# Antibody Fv against a lancelet CUB and sushi domain-containing protein 3-like

The target is CUB and sushi domain-containing protein 3-like from *Branchiostoma*; the sequence used may be one domain of it. The binder is an antibody Fv, a heavy and a light variable domain.

The site poses a mixed chemical problem. Its strands show greasy and aromatic side chains (Trp82, Tyr86, Phe93, Leu98, Val118) beside two positive charges, Arg116 and Arg120. The loops next to them carry acids (Glu77, Glu78, Asp122) among more aromatics (Phe80, Tyr123, Tyr125). A binder has to cover the greasy surface while still satisfying the polar and charged groups.

In the starting model, the heavy chain lay mostly over the loops and the light chain mostly over the strands. All structures and binding effects described here are computed estimates, and experiments would be needed to confirm them. Residues are numbered sequentially along each chain, not by an antibody scheme.

Target sequence: MLWCWKLILVTTWMLHRHTGHAQEWGDCGGNITGQSSGFVHSPNYPGRYSNNLDCTWTIEVNEWEGVSLTPVSFNLEENFDWLGVYKKGVDNFISLGLFTGTNFTEKLVAWSHTIRLVFRTDYSYSEDGFKIHFEGNKITEKI

Starting design: VH: QVQLLESGAVLARPGTSVKISCKASGFTLTDYMMHWVKQRPGQGLEWIGGNNPRSGVTMYDPKFQGRVTITADTSTSTVFMELSSLRSEDTAVYYCARSDTKLPLYWGQGTLVTVSS VL: DIQMTQSPSSLSASVGDRVTITCKASQDIFFFLSWYQQKPEKAPKSLIYYAYNLEDGVPSRFSGSGSGTDYTLTISSLQPEDFATYYCLQNYSSVYTFGGGTKVEIK

Backbone model:
């Protein structure tokens, strides 16, 4: 009886983990570790983001994986509000792109297990913001 | 072609005000941040403030807050800077500038303002 | 506000020398740093934006490097036309800040 009850609890806990929804990060910044996939979005998404934001997310997947970013939606005030995307290199972070307006439309493959997103907004006007799917994939590229 | 054409040199007395202009051409004024930069003779560059011409909102360096007013007239593609209560240390070249697509400054030719007692 | 410390304030060099100018920010500025060249009585000219990217028409002897708080402008082989004053600018903050400038003089 007690053994079956504990087995049911473990089974329920494992099923909950396997059937859990993809986790989303929508606070202004944060360190994302121990996840193989999920979403990062601008604060208030799907509503408009605030002015004067300075948000930094660091995404770390398994060290043998590379992070891929797929934009679900991306609409920033063009030329005034920016999303910077960076990968961890050997000794520093390397810029992969600086995005504004609606110009982040294609999947970005970092070839690094660590990505940093920096979201900066000015003191006026906002748009619908962004939602980006990240995932860790086994690195199949030579080197 | 992107151009920023500033108004001509100004000679002013202490305690008065000056308003200088920067006419933009070759781009849509409301798509970019516009800036003003001060340079005293033989000195370095000092950022005064920036203006978002789309919203009309301006940010100033705190040391210029209260004496400088930056405005834009989108109908004429012109940005203005007004400096009040002029003093001798306001003698400088004043540059207007636009932020480019990756945020470097693109500069006007500069306007010399001379404040003589 | 973000303080920018540019060094050296001046240097003397000969044609052909490698010149290195540094800017240090009081906080991480995430590559939001540009470099400008100014000759006497001229408007500044943009050389490098977003830390690494050369403006069109800028000779390949100019390069930018760095990350975080520490950024560098390098002139690999100084030419006669490179004697000028150089400034960095951070544009990460809503309040922009120039470095103090580096005057590059002929030795």
């Amino acid at each position: 009886m007690l053994w079956c009850w504990k087995l049911i609890l473990v089974t329920t806990w494992m099923l909950h983990r396997h059937t859990g929804h993809a986790q989303e990060w929508g606070d202004c910044g944060g360190n994302i570790t121990g996840q193989s996939s999920g979403f990062v979005h601008s604060p208030n998404y799907p509503g408009r983001y605030s002015n004067n934001l300075d948000c930094t997310w660091t995404i770390e997947v398994n060290e043998w994986e590379g992070v891929s970013l797929t934009p679900v939606s991306f609409n920033l005030e063009e030329n005034f509000d920016w999303l910077g995307v960076y990968k961890k290199g050997v000794d520093n972070f390397i810029s992969l792109g600086l995005f504004t307006g609606t110009n982040f439309t294609e999947k970005l493959v970092a070839w690094s297990h660590t990505i940093r997103l920096v979201f900066r907004t000015d003191y006026s006007y906002s748009e619908d913001g962004f939602k980006i799917h990240f995932e860790g994939n086994k690195i199949t590229e030579k080197i | 072609q992107v151009q920023l054409l500033e108004s001509g040199a100004v000679l002013a007395r202490p305690g008065t005000s000056v308003k200088i202009s920067c006419k933009a051409s070759g781009f849509t004024l409301t798509d970019y941040m516009m800036h003003w930069v001060k340079q005293r003779p033989g000195q370095g560059l000092e950022w005064i403030g920036g203006n978002n011409p789309r919203s009309g909102v301006t940010m100033y360096d705190p040391k210029f807050q209260g004496r400088v007013t930056i405005t834009a007239d989108t109908s004429t593609s012109t940005v203005f800077m007004e400096l009040s209560s002029l003093r001798s240390e306001d003698t400088a070249v004043y540059y207007c500038a636009r932020s480019d697509t990756k945020l470097p400054l693109y500069w006007g030719q500069g306007t010399l303002v001379t404040v003589s007692s | 506000d973000i303080q920018m410390t540019q060094s050296p304030s001046s240097l003397s060099a000969s044609v052909g020398d490698r010149v290195t100018i540094t800017c240090k920010a009081s906080q991480d500025i995430f590559f939001f740093l540009s470099w400008y060249q100014q000759k006497p009585e001229k408007a500044p000219k943009s050389l490098i934006y977003y830390a690494y990217n050369l403006e069109d028409g800028v000779p390949s002897r100019f390069s930018g490097s760095g990350s975080g708080t520490d950024y560098t402008l390098t002139i690999s082989s100084l030419q006669p036309e490179d004697f000028a004053t150089y400034y960095c600018l951070q544009n990460y903050s809503s309040v922009y800040t120039f470095g103090g400038g580096t005057k590059v003089e002929i030795k």

## 1. Heavy Gly50, heavy Thr58 and light Tyr50

This mutant carried arginine in place of heavy Gly50, isoleucine in place of heavy Thr58 (both CDR-H2) and leucine in place of light Tyr50 (CDR-L2). Gly50 made a backbone hydrogen bond to target Tyr123, which Thr58 only grazed. Light Tyr50 hydrogen-bonded to Tyr86 and Ser95 and packed against Ser95 and Leu98.

Predicted affinity decreased greatly relative to the best design so far, which stayed as it was. The model could not settle the mutant on the target. Leucine cannot replace the tyrosine's hydrogen bonds, which may have contributed, but the three effects cannot be separated.

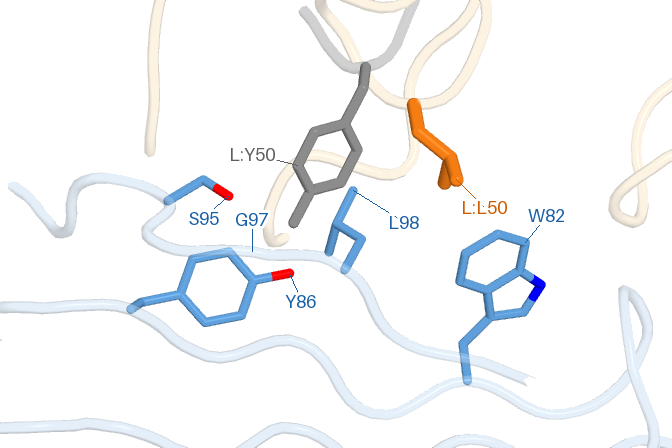
Light Tyr50 (gray) and its leucine substitution (orange) near target residues Trp82, Tyr86, Ser95, Gly97 and Leu98 (blue). Each close-up shows one of several predicted models, with close polar atoms joined by dashes; the text counts only contacts that most of the models share.

## 2. Heavy Leu103

Phenylalanine was placed in place of heavy Leu103, in CDR-H3, where the leucine made only marginal contact with target Trp82.

Set against the best design so far, the mutant was predicted to be worse, and it was not carried forward. The new ring brushed Leu98 instead of Trp82. Contacts this slight on either side do not explain the result.

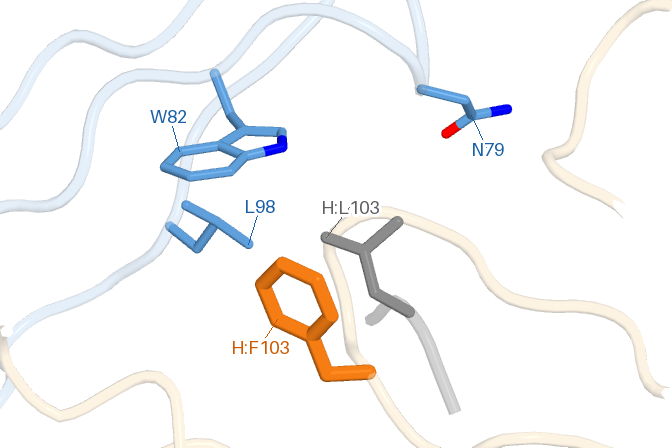
Heavy Leu103 and its phenylalanine substitution near target residues Asn79, Trp82 and Leu98.

## 3. Heavy Ser55, light Phe30 and light Tyr50

Three substitutions came together: phenylalanine in place of heavy Ser55 (CDR-H2), valine in place of light Phe30 (CDR-L1) and arginine in place of light Tyr50. Ser55 hydrogen-bonded to target Ser124 and packed on Tyr125. Phe30 packed on Val118 and made a backbone hydrogen bond to Tyr86. Tyr50 held Tyr86, Ser95 and Leu98 as before.

On this target the trio was a probable impairment, and a large one, so the best design so far was kept. No reliable placement emerged. Phenylalanine cannot supply the serine's hydrogen bond, one possible factor among three.

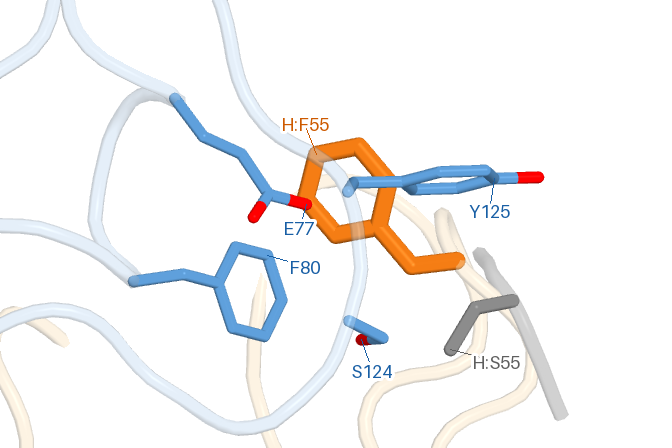
Heavy Ser55 and its phenylalanine substitution, laid onto the earlier design's pose, near target residues Glu77, Phe80, Ser124 and Tyr125.

## 4. Light Phe30

Tyrosine was placed in place of light Phe30, which packed on target Val118 and hydrogen-bonded to Tyr86 through its backbone.

Predicted affinity increased relative to the best design so far, and this mutant took over that role. Tyr30 kept the backbone bond and the Val118 contact, while adding packing on Tyr86 and Arg116 and a hydrogen bond to Arg116. Elsewhere, heavy Thr101 now packed on Asn79. The likely reason is that tyrosine keeps an aromatic ring and adds a polar hydroxyl that arginine can engage.

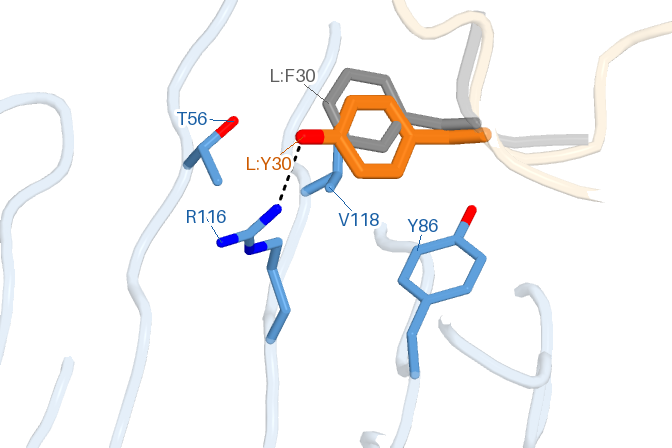
Light Phe30 and its tyrosine substitution near target residues Thr56, Tyr86, Arg116 and Val118.

## 5. Heavy Leu103

Proline was placed in place of heavy Leu103, which in the updated model packed properly on target Trp82.

Ranked against the best design so far, the mutant was predicted to be far worse, and it was dropped. The model lost its confident placement. Proline is smaller and more rigid than leucine, so it may have suited neither the loop nor the contact with the tryptophan.

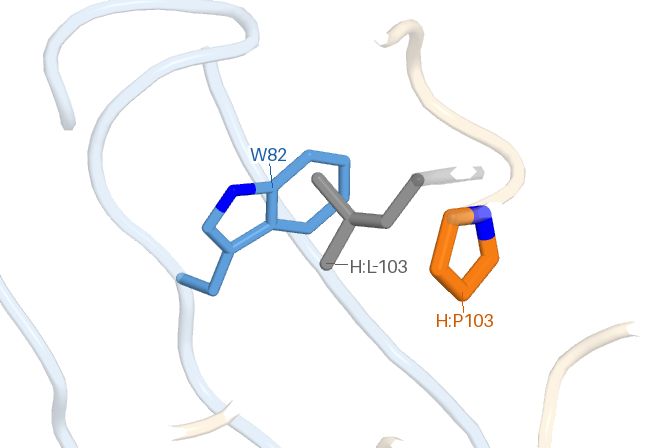
Heavy Leu103 and its proline substitution near target residue Trp82.

## 6. Light Tyr92

Leucine was placed in place of light Tyr92, in CDR-L3. The tyrosine hydrogen-bonded to target Asp54, packed on Asp54, Val118 and Arg120, and made a backbone hydrogen bond to Arg120.

This was a probable impairment on the target, again a large one, and the best design so far did not change. The binding pose became uncertain. Leucine is greasy but has no polar group to offer Asp54, which probably matters here.

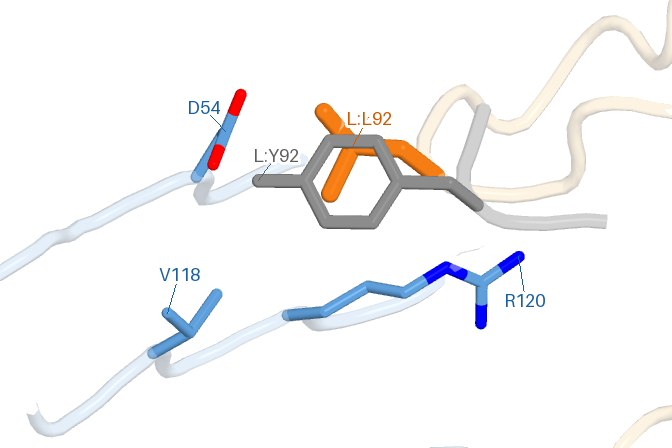
Light Tyr92 and its leucine substitution near target residues Asp54, Val118 and Arg120.

## 7. Heavy Leu103, light Tyr30 and light Tyr50

This mutant combined phenylalanine in place of heavy Leu103, leucine in place of light Tyr30 and arginine in place of light Tyr50. Leu103 packed on target Trp82. Tyr30 engaged Tyr86, Arg116 and Val118, and Tyr50 engaged Tyr86, Ser95 and Leu98.

Predicted affinity decreased sharply relative to the best design so far, which was retained. No dependable pose was found. The light-chain substitutions removed two tyrosines and put a positive charge on a side of the site that already holds Arg116, a plausible but unseparated cause.

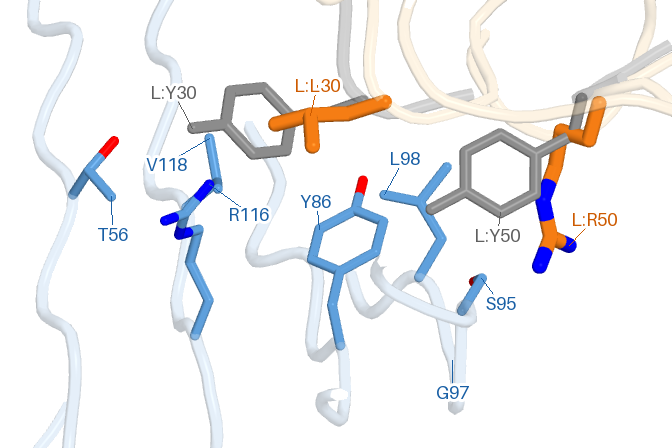
Light Tyr30 and Tyr50 with their leucine and arginine substitutions near target residues Thr56, Tyr86, Ser95, Gly97, Leu98, Arg116 and Val118.

## 8. Light Tyr30

Methionine was placed in place of light Tyr30 on its own. The tyrosine packed on target Tyr86, Arg116 and Val118, hydrogen-bonded to Arg116 and made a backbone hydrogen bond to Tyr86.

Compared with the best design so far, the mutant was predicted to be far worse, and it went no further. The model could not place it confidently. Since phenylalanine had been workable here, the missing aromatic ring may matter more than the missing hydroxyl.

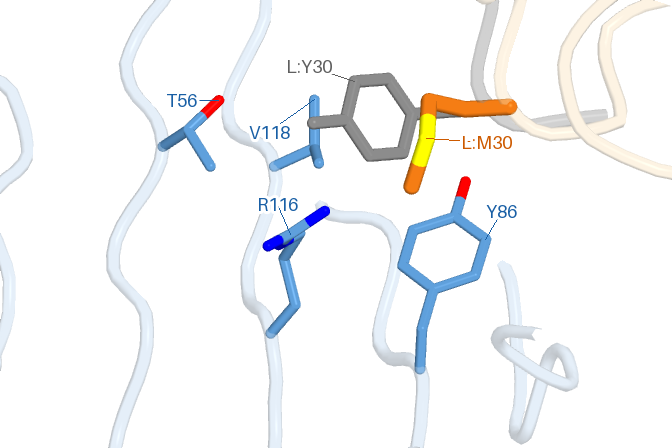
Light Tyr30 and its methionine substitution near target residues Thr56, Tyr86, Arg116 and Val118.

## 9. Heavy Lys102 and light Tyr50

Leucine was placed in place of heavy Lys102 (CDR-H3), which only skimmed target Trp82, and methionine in place of light Tyr50, which hydrogen-bonded to Tyr86 and Ser95 and packed on Ser95 and Leu98.

The pair was a probable impairment on this target, large in size, and the best design so far stood. Its pose could not be trusted. Methionine lacks the tyrosine's hydroxyl, which may be part of the cause, though the share due to Lys102 is unknown.

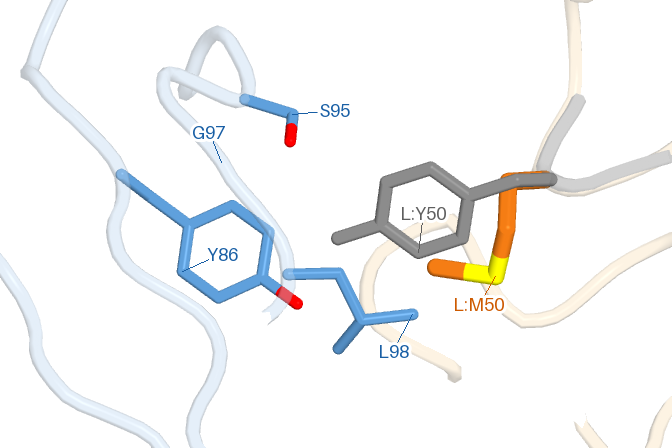
Light Tyr50 and its methionine substitution, laid onto the earlier design's pose, near target residues Tyr86, Ser95, Gly97 and Leu98.

## 10. Heavy Val57 and light Ser94

Alanine was placed in place of heavy Val57 (CDR-H2), which packed on target Tyr123 and Ser124, and asparagine in place of light Ser94 (CDR-L3), which packed on Tyr123.

Predicted affinity increased relative to the best design so far, and both substitutions were carried forward. Ala57 kept only the Tyr123 contact. Asn94 still packed on Tyr123 and gained hydrogen bonds to Asn52, Arg120 and the backbone of Thr121. Heavy Asn51 also gained a backbone hydrogen bond to Tyr123. The polar amide probably suits this part of the site, but the pair was not tested separately.

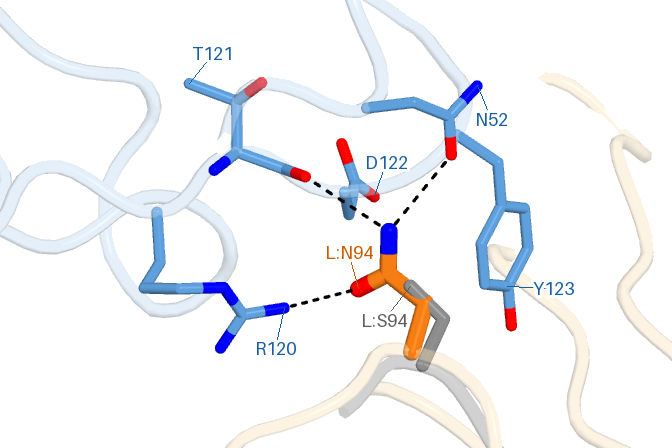
Light Ser94 and its asparagine substitution near target residues Asn52, Arg120, Thr121, Asp122 and Tyr123.

## 11. Heavy Leu103

Valine was placed in place of heavy Leu103, which packed on target Trp82.

Against the best design so far, the mutant was predicted to be far worse, and it was set aside. Val103 held no lasting contact with the target. Lys102 packed on Trp82 instead, bringing its positive charge close to Arg120. Light Tyr50 gained packing on Tyr86, but light Tyr30 lost its hydrogen bond to Arg116, light Phe31 its contact with Ile94, and heavy Met33 its contact with Tyr123. Valine's shorter side chain may have failed to hold the Trp82 contact.

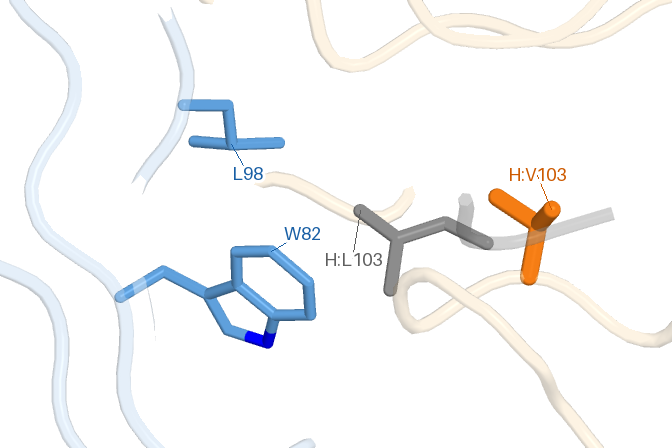
Heavy Leu103 and its valine substitution near target residues Trp82 and Leu98.

## 12. Heavy Met33, heavy Thr58 and light Asn91

This mutant carried glutamate in place of heavy Met33 (CDR-H1), serine in place of heavy Thr58 and serine in place of light Asn91 (CDR-L3). Met33 packed on target Phe80, Asp122 and Tyr123. Thr58 and Asn91 touched Tyr123 and Arg120 only lightly.

The set was a probable improvement on this target, and it became the best design so far. Glu33 kept its packing on Phe80 and Tyr123 and added a hydrogen bond to Tyr123. Ser58 still grazed Tyr123, and Ser91 had no steady contact. Heavy Asn52 gained packing and a backbone hydrogen bond on Tyr123, while Leu103 lost its packing on Trp82. Glutamate's polar group offers a likely reason, though the three substitutions were not separated.

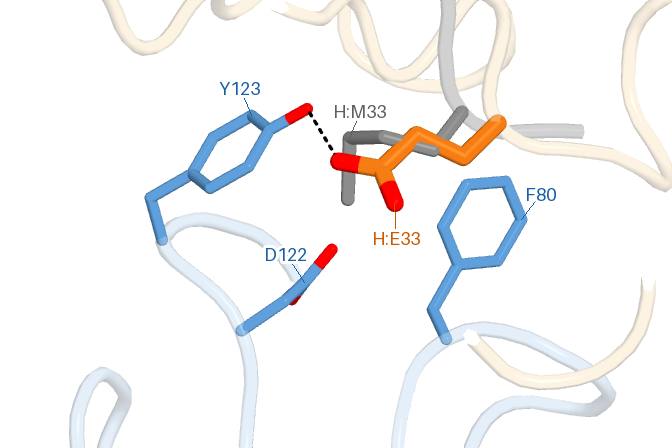
Heavy Met33 and its glutamate substitution near target residues Phe80, Asp122 and Tyr123.

## 13. Heavy Ser58

Aspartate was placed in place of heavy Ser58, which lightly touched target Tyr123.

Predicted affinity decreased relative to the best design so far, so Ser58 was kept. Asp58 touched Tyr123 just as lightly, but heavy Asn52 lost its backbone hydrogen bond to that residue. This loss is the only visible clue, and it may not be the whole explanation.

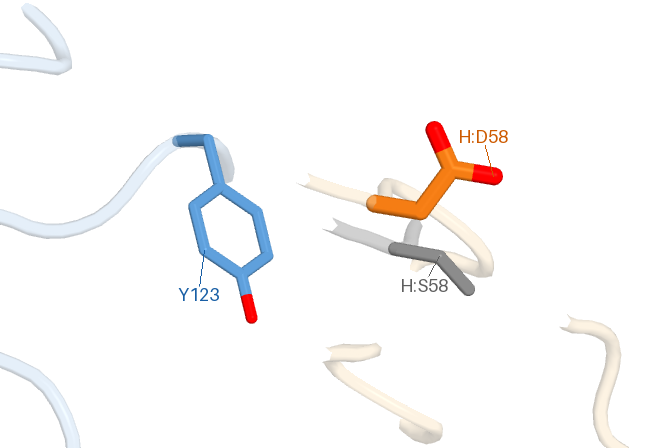
Heavy Ser58 and its aspartate substitution near target residue Tyr123.

## 14. Heavy Asn52

Methionine was placed in place of heavy Asn52, in CDR-H2. The asparagine hydrogen-bonded to target Glu77, Asp122 and Ser124, packed on Phe80 and Tyr123, and made a backbone hydrogen bond to Tyr123.

Next to the best design so far, the mutant was predicted to be far worse, and it was rejected. The modelled complex lost its definition. Methionine can still pack, but it cannot replace the amide's hydrogen bonds to these polar loops, the probable reason.

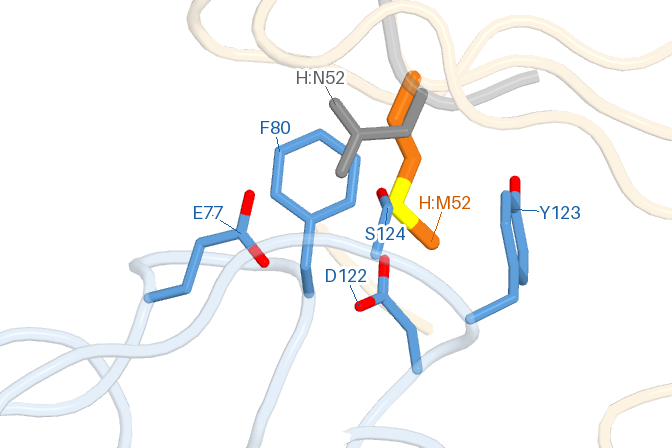
Heavy Asn52 and its methionine substitution, laid onto the earlier design's pose, near target residues Glu77, Phe80, Asp122, Tyr123 and Ser124.

## 15. Light Tyr92

Methionine was placed in place of light Tyr92, which hydrogen-bonded to target Asp54, packed on Trp82, Val118 and Arg120, and made a backbone hydrogen bond to Arg120.

The substitution was a probable impairment on this target, and a large one; Tyr92 stayed. Met92 kept the Val118 packing and the backbone bond, but lost the Asp54 hydrogen bond and the contacts with Trp82 and Arg120. As with leucine, a greasy side chain without a hydroxyl or ring seems not to be enough.

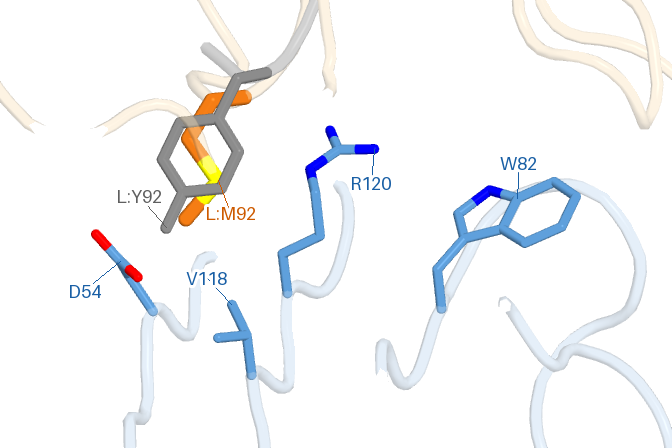
Light Tyr92 and its methionine substitution near target residues Asp54, Trp82, Val118 and Arg120.

## 16. Light Phe31

Glycine was placed in place of light Phe31, in CDR-L1, which packed on target Tyr86, Phe93, Ile94 and Ser95.

Predicted affinity decreased greatly relative to the best design so far, which remained in place. Gly31 had no steady contact with the target. Light Tyr30 also lost its hydrogen bond to Arg116, and light Tyr50 its bonds to Tyr86 and Ser95. Glycine has no side chain to cover this greasy patch, which probably explains much of the loss.

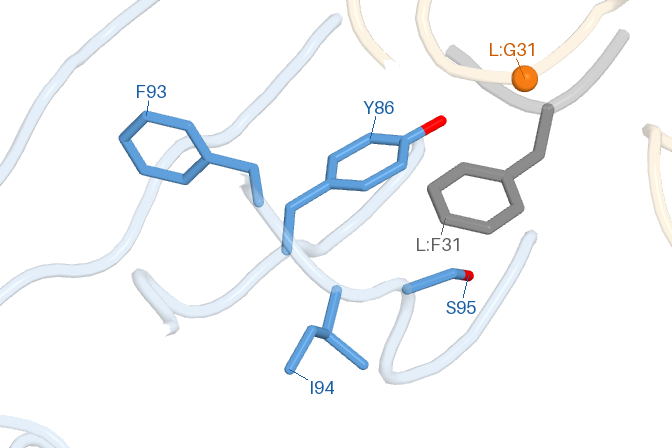
Light Phe31 and its glycine substitution near target residues Tyr86, Phe93, Ile94 and Ser95.

## The overall best design

The best overall was the mutant from trial 12, predicted to bind far better than the starting design. It carried glutamate, alanine and serine at heavy 33, 57 and 58, and tyrosine, serine and asparagine at light 30, 91 and 94. Its interface was modelled with confidence.

Final design: VH: QVQLLESGAVLARPGTSVKISCKASGFTLTDYEMHWVKQRPGQGLEWIGGNNPRSGASMYDPKFQGRVTITADTSTSTVFMELSSLRSEDTAVYYCARSDTKLPLYWGQGTLVTVSS VL: DIQMTQSPSSLSASVGDRVTITCKASQDIYFFLSWYQQKPEKAPKSLIYYAYNLEDGVPSRFSGSGSGTDYTLTISSLQPEDFATYYCLQSYSNVYTFGGGTKVEIK

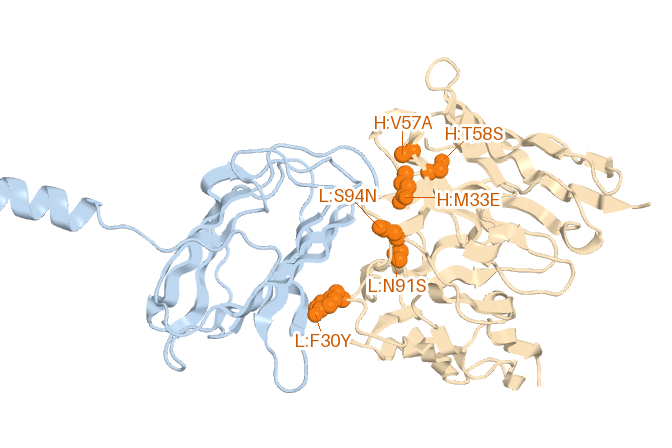
The whole final complex, with the target in pale blue, the binder in pale orange and the side chains that differ from the start as orange spheres.

## What this target wants from a binder

Over the strands, the predictions favored aromatic light-chain residues, most of them with a hydroxyl. Tyrosine was best at light 30, beside Arg116; phenylalanine was workable there, and methionine was far worse. Tyrosine was also favored at light 92, where it reached Asp54 and both greasy replacements fell far behind. Light Phe31 needed its bulk over Tyr86, Phe93 and Ile94. Light Tyr50 looked worth keeping, though every replacement there was tried alongside other changes.

Over the loops, the predictions favored polar heavy-chain side chains that can also pack. Asn52 was central, bonding to Glu77, Asp122 and Ser124. Glutamate at heavy 33 and asparagine at light 94 came with improvements and new hydrogen bonds, but neither was tested alone. At heavy 58, serine was favored over aspartate.

Heavy 103 was best left as leucine: phenylalanine was worse, and proline and valine far worse. The reason remains unclear, because the final model no longer showed steady packing of Leu103 on Trp82.

The predictions advise against swapping the tyrosines for flexible greasy side chains, removing the polar group at heavy 52, or emptying the aromatic patch at light 31. Adding positive charge near Arg116 and Arg120 also looks risky, although no trial isolated that effect.